# Editing a nanobody against a PqqD family protein

The target is a PqqD family protein from a Deltaproteobacteria bacterium.

Target sequence: MDPTLMNRLKDIAVSESGFLFDPYSGSTFNTNDTGRLILQLLKEGKDIETIQSEIRNFFTITEEDIRSDIYEFINLLKEAELLPKSFLF

Starting nanobody, numbered sequentially along the chain: QVKLEESGGGLVQAGGSLRLSCAASERNLSGYTIAWFRQAPGAEREFVAVIKWYSGRTYYADSVKGRFTISRDNAKVTVYLQMNNLKREDTAVYFCAVIDSFLTRRAAEDYDYWGQGTQVTVSS

This is the structural model for those sequences.
């Protein structure tokens, strides 16, 4: 992961209610516990495989769609300008 | 707390159509996954269709693909199930259910809030 992206991700403020704020752009976004967990793992520099595994374990999920669901959330963050459009795992 | 109210059930001839509605009390369903399940007498609840509120992406049980369509109306905070070409085996009580998660869920035990159900009866 790009070190500059890592620093920007670490600066995104996350409330317990799921409110996200990027102090650099002023962008905001609201998410739920699932989105908070994904964002926390992104801030820790985890790759897609690790994030998928932790989501499966935390929610005790056997579904095969978890990876697709993670990519959809990432796209929502890109649309909200909380991640650059060029972001890749 | 999310309260759900189903409507639109009834008696219909085989080959006919019905549209079920599920109205939610929650003003904002961002982050929710909403599904329809059905239960025939003496059977367990069976997954029918699911929609992810964020993306609008949908998934269906194989038994209803091509005949049923799940959709949403953001302004009315309502989810619909359009059922076409109904068959006798579609006879069941239909329930809507929600969970505050954008993860795709097809198992009934994963859903937190349920409506009271609406009866659909398909006659030959």
């Amino acid at each position: 992961m790009d070190p500059t992206l890592m620093n920007r991700l670490k600066d995104i403020a996350v409330s317990e209610s799921g409110f996200l704020f990027d102090p650099y752009s002023g962008s905001t976004f609201n998410t739920n516990d699932t989105g908070r967990l994904i964002l926390q793992l992104l801030k820790e520099g985890k790759d897609i495989e690790t994030i998928q595994s932790e989501i499966r374990n935390f929610f005790t999920i056997t579904e095969e769609d978890i990876r697709s669901d993670i990519y959809e959330f990432i796209n929502l963050l890109k649309e909200a300008e909380l991640l650059p459009k060029s972001f890749l795992f | 707390q999310v309260k759900l109210e189903e409507s639109g059930g009834g008696l219909v001839q085989a080959g006919g159509s019905l549209r079920l509605s599920c109205a939610a009390s929650e003003r904002n369903l961002s982050g929710y996954t909403i599904a329809w399940f059905r239960q025939a007498p003496g059977a367990e609840r069976e997954f029918v269709a699911v929609i992810k509120w964020y993306s609008g992406r949908t998934y269906y049980a194989d038994s209803v693909k091509g005949r049923f369509t799940i959709s949403r109306d953001n302004a009315k905070v309502t989810v619909y199930l359009q059922m076409n070409n109904l068959k006798r085996e579609d006879t069941a009580v239909y329930f809507c259910a929600v969970i505050d998660s954008f993860l795709t869920r097809r198992a009934a035990e994963d859903y937190d809030y349920w409506g009271q159900g609406t009866q659909v009866t398909v006659s030959s």

Every structure here is modelled, and every effect on binding comes from a computed interface score rather than an experiment.

## Threonine in place of Phe102

Problem: How does the nanobody fare with threonine in place of Phe102, in CDR3?

Solution: The mutant ranks higher and becomes the parent. Phenylalanine rests against the target's helical residues Thr34, Gly35, Ile38 and Phe73. Threonine hydrogen bonds to Thr34 through both backbone and side chain, and to the backbone of Gly35, while the binder's Ser101 loses its bond to Thr34. A smaller residue may let the loop settle closer.

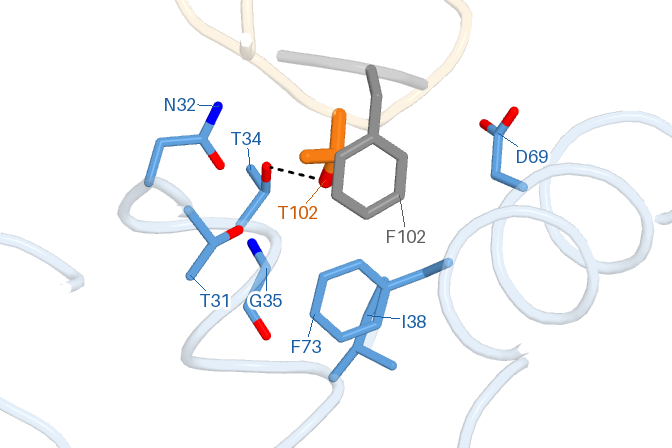
Threonine in place of Phe102 near the target's Thr34, Gly35 and Phe73, with the old side chain gray, the new one orange and target residues blue. The close-ups each come from a single predicted structure, whose polar contacts are dashed; the text goes by what most predictions agree on, which may be fewer bonds.

## Lysine in place of Arg57

Problem: Can CDR2 take lysine in place of Arg57?

Solution: Predicted affinity falls sharply. Arginine lies against the target's Glu72 and forms a salt bridge with it, whereas the mutant has no reliable pose. Lysine keeps the charge, so arginine's longer reach and broad, flat tip probably matter.

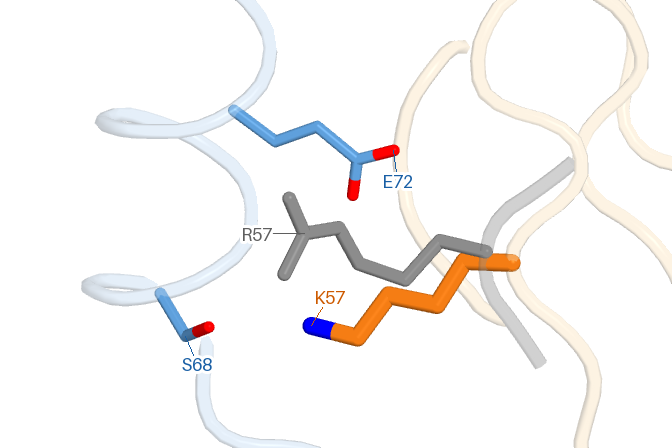
Lysine in place of Arg57, with the target's Ser68 and Glu72.

## Glutamate in place of Asp100

Problem: What does glutamate in place of Asp100 do in CDR3?

Solution: The mutant is far inferior by the score. Aspartate nestles against the target's loop residue Asn32 and hydrogen bonds to it. With glutamate, the binder's position becomes uncertain. One extra carbon may push the acid past its partner.

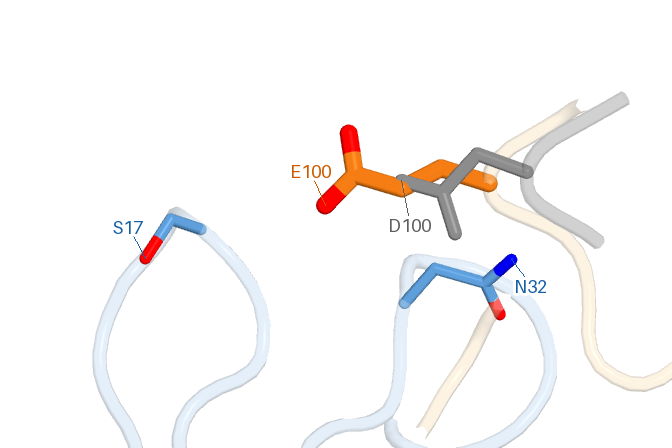
Glutamate in place of Asp100, with the target's Ser17 and Asn32.

## Leucine in place of Asp110

Problem: What follows from leucine in place of Asp110, later in CDR3?

Solution: This is expected to be a much weaker binder, and its docking is uncertain. Aspartate only grazes the target's Thr60, so contacts do not explain the drop. It may help shape the binder's own loop.

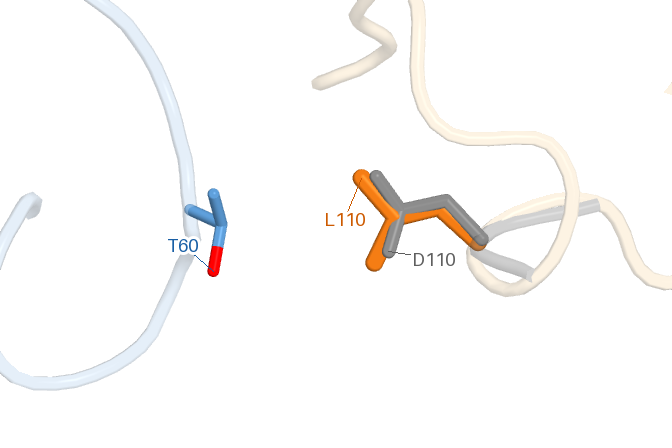
Leucine in place of Asp110, overlaid on the parent's pose beside the target's Thr60.

## Glycine in place of Arg106

Problem: How does glycine in place of Arg106 affect CDR3?

Solution: The mutant ranks far lower. Arginine forms a salt bridge with the target's Asp65, which glycine cannot do, and no dependable complex emerges. The missing charge pair is a plausible cause.

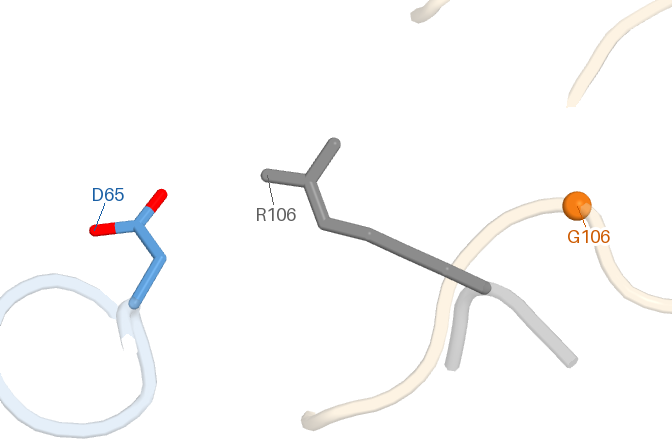
Glycine in place of Arg106, with the target's Asp65.

## Leucine in place of Gly31

Problem: What happens in CDR1 with leucine in place of Gly31?

Solution: Predicted affinity rises, and this mutant becomes the parent, keeping Thr102. Glycine offers a backbone hydrogen bond to the target's Asn32. Leucine instead lies against Thr31 and Asn32, probably covering surface that glycine leaves bare. Elsewhere, the binder's Lys52 gains packing against the target's Glu72, and the binder's Arg57 bonds to the backbone of the target's Ser68, a residue that the binder's Tyr59 lets go.

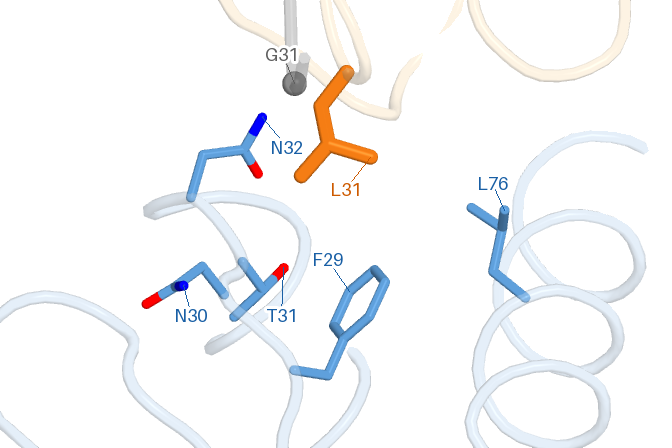
Leucine in place of Gly31, near the target's Phe29, Thr31 and Asn32.

## Phenylalanine in place of Ser101

Problem: Does phenylalanine in place of Ser101 suit CDR3?

Solution: By the score, the mutant is far inferior. Serine only brushes the target's Asn32 and Thr34, and phenylalanine yields no trustworthy pose. Light contact need not mean spare room: the ring may crowd the loop.

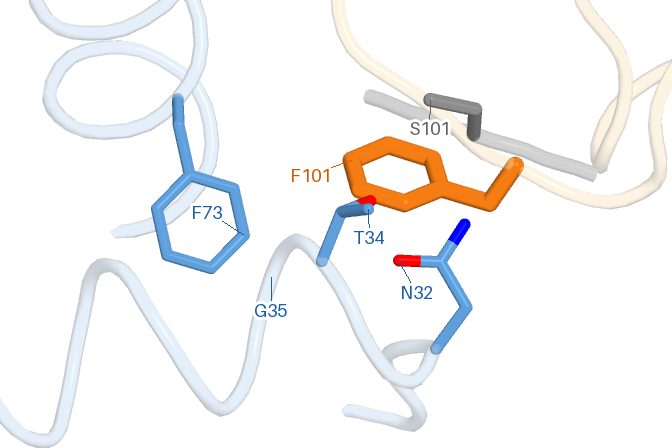
Phenylalanine in place of Ser101, overlaid on the parent's pose near the target's Asn32 and Thr34.

## Histidine in place of Leu103

Problem: How does CDR3 respond to histidine in place of Leu103?

Solution: A much weaker binder is expected. Leucine sits among the target's Thr34, Ile55, Phe59 and Asp69, while the histidine mutant cannot be placed with confidence. A rigid, polar ring probably fits this partly greasy pocket poorly.

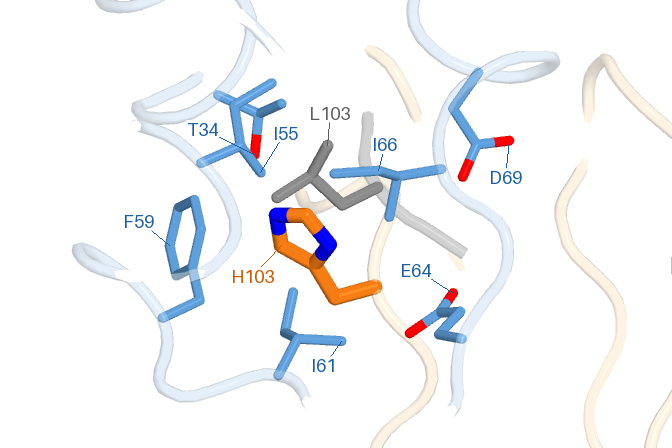
Histidine in place of Leu103, among the target's Thr34, Ile55, Phe59 and Asp69.

## Proline in place of Ser101

Problem: What about proline in place of Ser101?

Solution: The mutant ranks far below the parent. Serine's light touch on the target's Asn32 and Thr34 gives way to an uncertain pose. Proline restricts the backbone and lacks an amide hydrogen, so it may distort this stretch of CDR3.

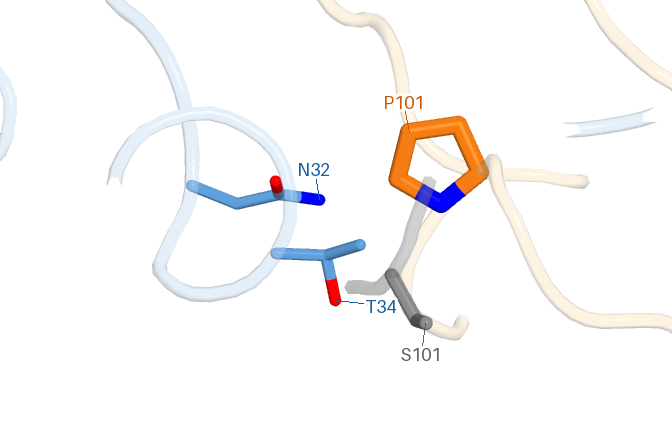
Proline in place of Ser101, with the target's Asn32 and Thr34.

## Isoleucine in place of Leu103

Problem: Does isoleucine in place of Leu103 make a difference?

Solution: Predicted affinity falls. Isoleucine still meets the target's Thr34, Ile55 and Asp69, but trades Phe59 for Ile61 and Ile66. The binder's Leu31, Lys52 and Thr104 also lose packing against the target's Asn32, Glu72 and Asp65, respectively. Branching nearer the backbone may shift how the whole nanobody sits.

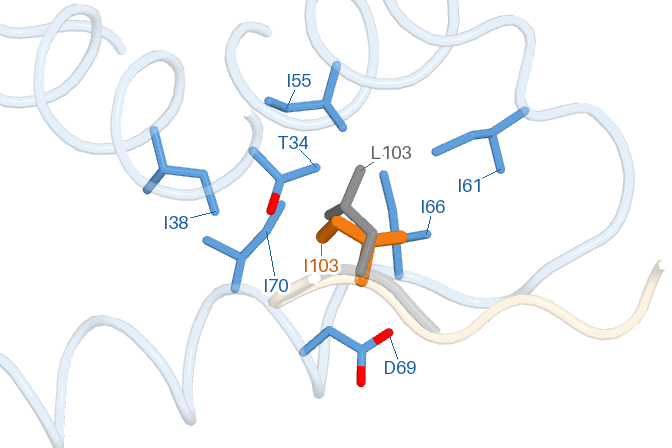
Isoleucine in place of Leu103, among the target's Thr34, Ile55, Ile61 and Ile66.

## Phenylalanine in place of Leu31

Problem: How does phenylalanine in place of Leu31 play out in CDR1?

Solution: The mutant is inferior by the score. The ring keeps leucine's contact with the target's Thr31 and reaches Asn30, Phe73 and Leu76, but leaves Asn32. The binder's Arg57 also loses its bond to the backbone of the target's Ser68. The extra reach seems not to repay these losses.

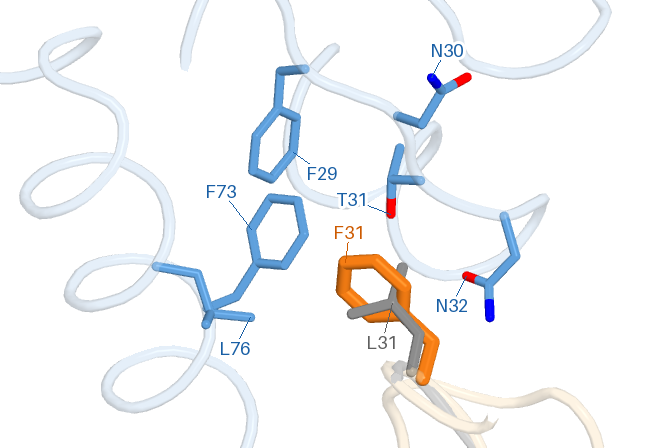
Phenylalanine in place of Leu31, near the target's Asn30, Thr31, Phe73 and Leu76.

## Tyrosine in place of Arg106

Problem: What is the effect of tyrosine in place of Arg106?

Solution: Predicted affinity drops steeply, and the pose is unreliable. Tyrosine can donate a hydrogen bond but cannot replace arginine's salt bridge to the target's Asp65. Taken with glycine, this suggests that bulk is no substitute for charge.

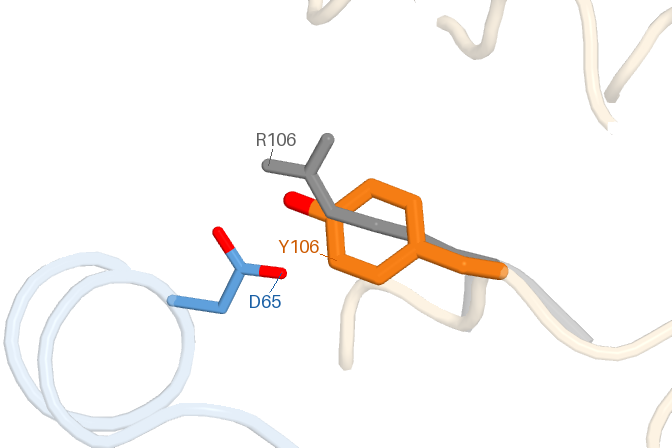
Tyrosine in place of Arg106, overlaid on the parent's pose beside the target's Asp65.

## Leucine in place of Tyr54

Problem: Where does leucine in place of Tyr54, in CDR2, leave the design?

Solution: It ranks much lower. Tyrosine rests on the target's Leu76 and Glu79 and hydrogen bonds to the latter, while leucine keeps only Leu76. The binder's Lys52 also loses its packing on the target's Glu72, and the binder's Arg57 its bond to the target's Ser68. This helix appears to favor a ring with a polar tip.

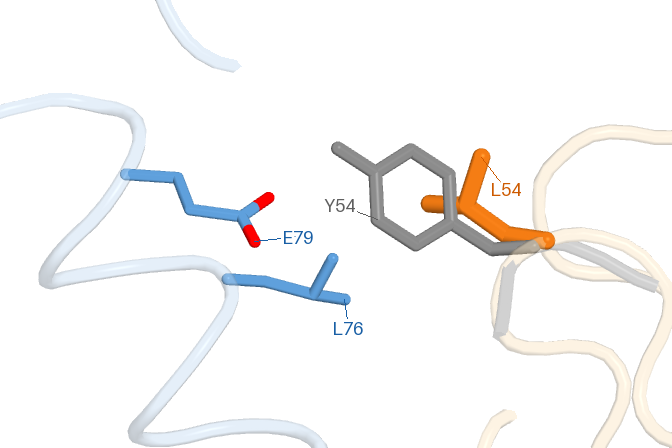
Leucine in place of Tyr54, with the target's Leu76 and Glu79.

## Tyrosine in place of Leu103

Problem: How does tyrosine in place of Leu103 compare with the parent?

Solution: The mutant is expected to be a far weaker binder. No convincing arrangement replaces leucine's fit against the target's Thr34, Ile55, Phe59 and Asp69. Together with histidine and isoleucine, this points to a pocket that is selective about shape.

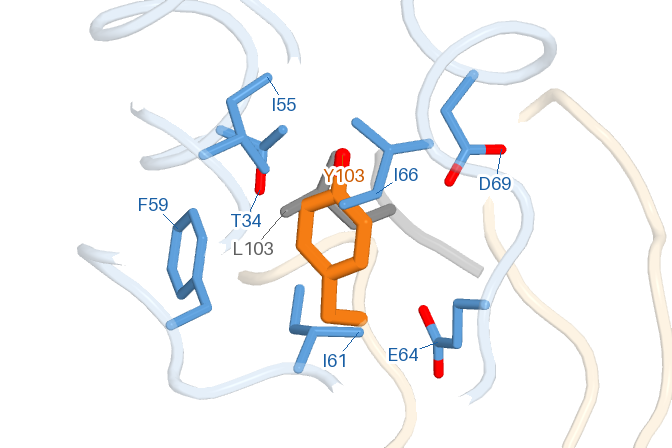
Tyrosine in place of Leu103, among the target's Thr34, Ile55, Phe59 and Asp69.

## Histidine in place of Ser101

Problem: What comes of histidine in place of Ser101?

Solution: The mutant is much inferior by the score, with no dependable pose. Serine's faint contacts with the target's Asn32 and Thr34 explain little. Since polar histidine fares poorly alongside phenylalanine and proline, the position may need a small residue with an ordinary backbone.

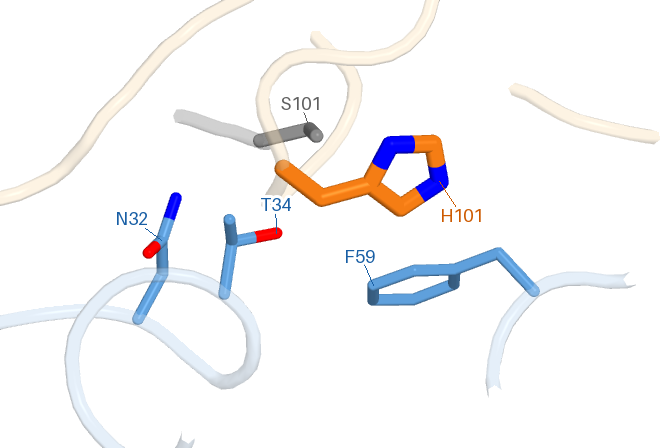
Histidine in place of Ser101, near the target's Asn32, Thr34 and Phe59.

## Tryptophan in place of Arg105

Problem: Can CDR3 use tryptophan in place of Arg105?

Solution: Predicted affinity falls a long way. Arginine lies against the target's loop residue Phe59, and tryptophan leaves the docking in doubt. A stiff double ring may not fit where a flexible chain does, and losing a positive charge near an acidic surface could also count.

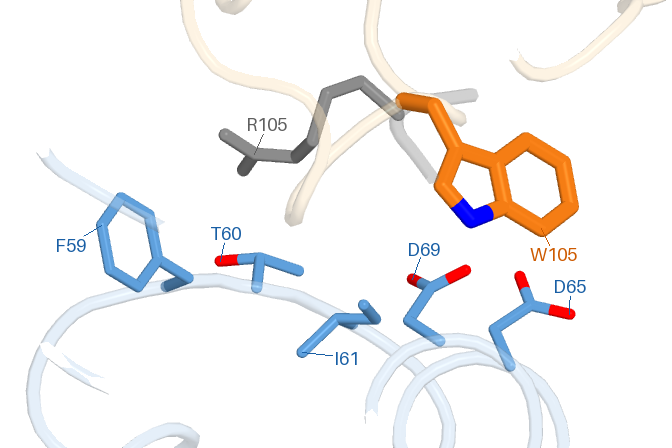
Tryptophan in place of Arg105, overlaid on the parent's pose near the target's Phe59, Ile61 and Asp65.

## Valine in place of Thr102

Problem: What changes with valine in place of Thr102?

Solution: The mutant is superior by the score and is carried forward. Valine keeps the backbone hydrogen bond to the target's Thr34 and the contact with Phe73. It exchanges threonine's side-chain bonds to Thr34 and Gly35 for packing against both, while the binder's Lys52 loses packing on the target's Glu72. Since valine has threonine's shape without the hydroxyl, threonine's advantage over phenylalanine probably owes more to compactness than to polarity.

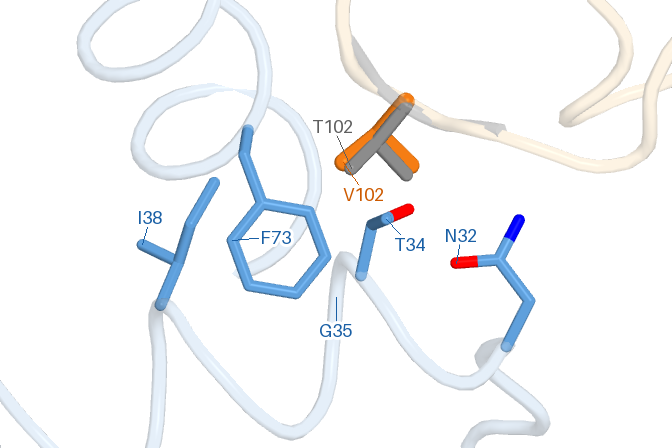
Valine in place of Thr102, near the target's Thr34, Gly35 and Phe73.

## What this target wants from a binder

The best design carries leucine in place of Gly31 and valine in place of Phe102. It ranks far above the starting nanobody, and its interface is predicted with confidence.

Final sequence: QVKLEESGGGLVQAGGSLRLSCAASERNLSLYTIAWFRQAPGAEREFVAVIKWYSGRTYYADSVKGRFTISRDNAKVTVYLQMNNLKREDTAVYFCAVIDSVLTRRAAEDYDYWGQGTQVTVSS

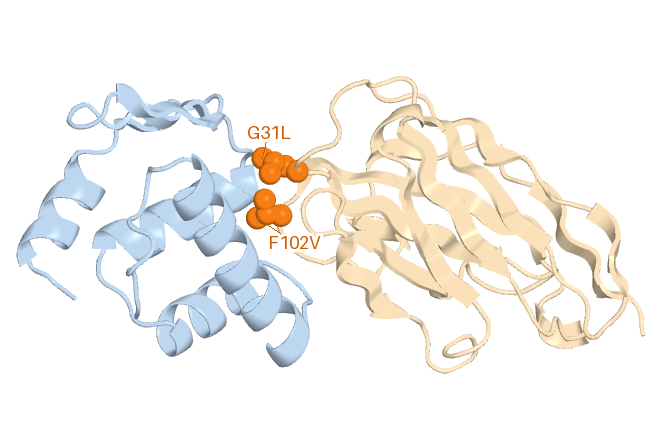
The final complex, with the target pale blue, the binder pale orange and the side chains that differ from the start as orange spheres.

The predictions favor modest aliphatic side chains at three binder positions. Leu31 covers the target's Phe29, Thr31 and Asn32. Val102 fits against its Thr34, Gly35 and Phe73, and Leu103 sits among its Thr34, Ile55, Phe59, Ile61 and Asp69.

Around these, the modelled interface pairs the target's acids with positive charges and hydrogen bond donors. The binder's Arg57 meets Glu72, Arg106 meets Asp65, and Tyr54 reaches across Leu76 to Glu79. Its Lys52, Ser55 and Thor104 are untested by edits, but together engage the target's Asp69 and Glu72. The predictions also favor keeping the binder's short Asp100 for the target's Asn32, small Ser101 for Thr34, and flexible Arg105 for Phe59.

They argue against rings at binder positions 31, 101, 102, 103, 105 and 106, and against stripping the charge from Arg106 or Asp110. Even conservative swaps at Arg57, Asp100 and Leu103 lower predicted affinity, so length and shape appear to matter alongside chemical class.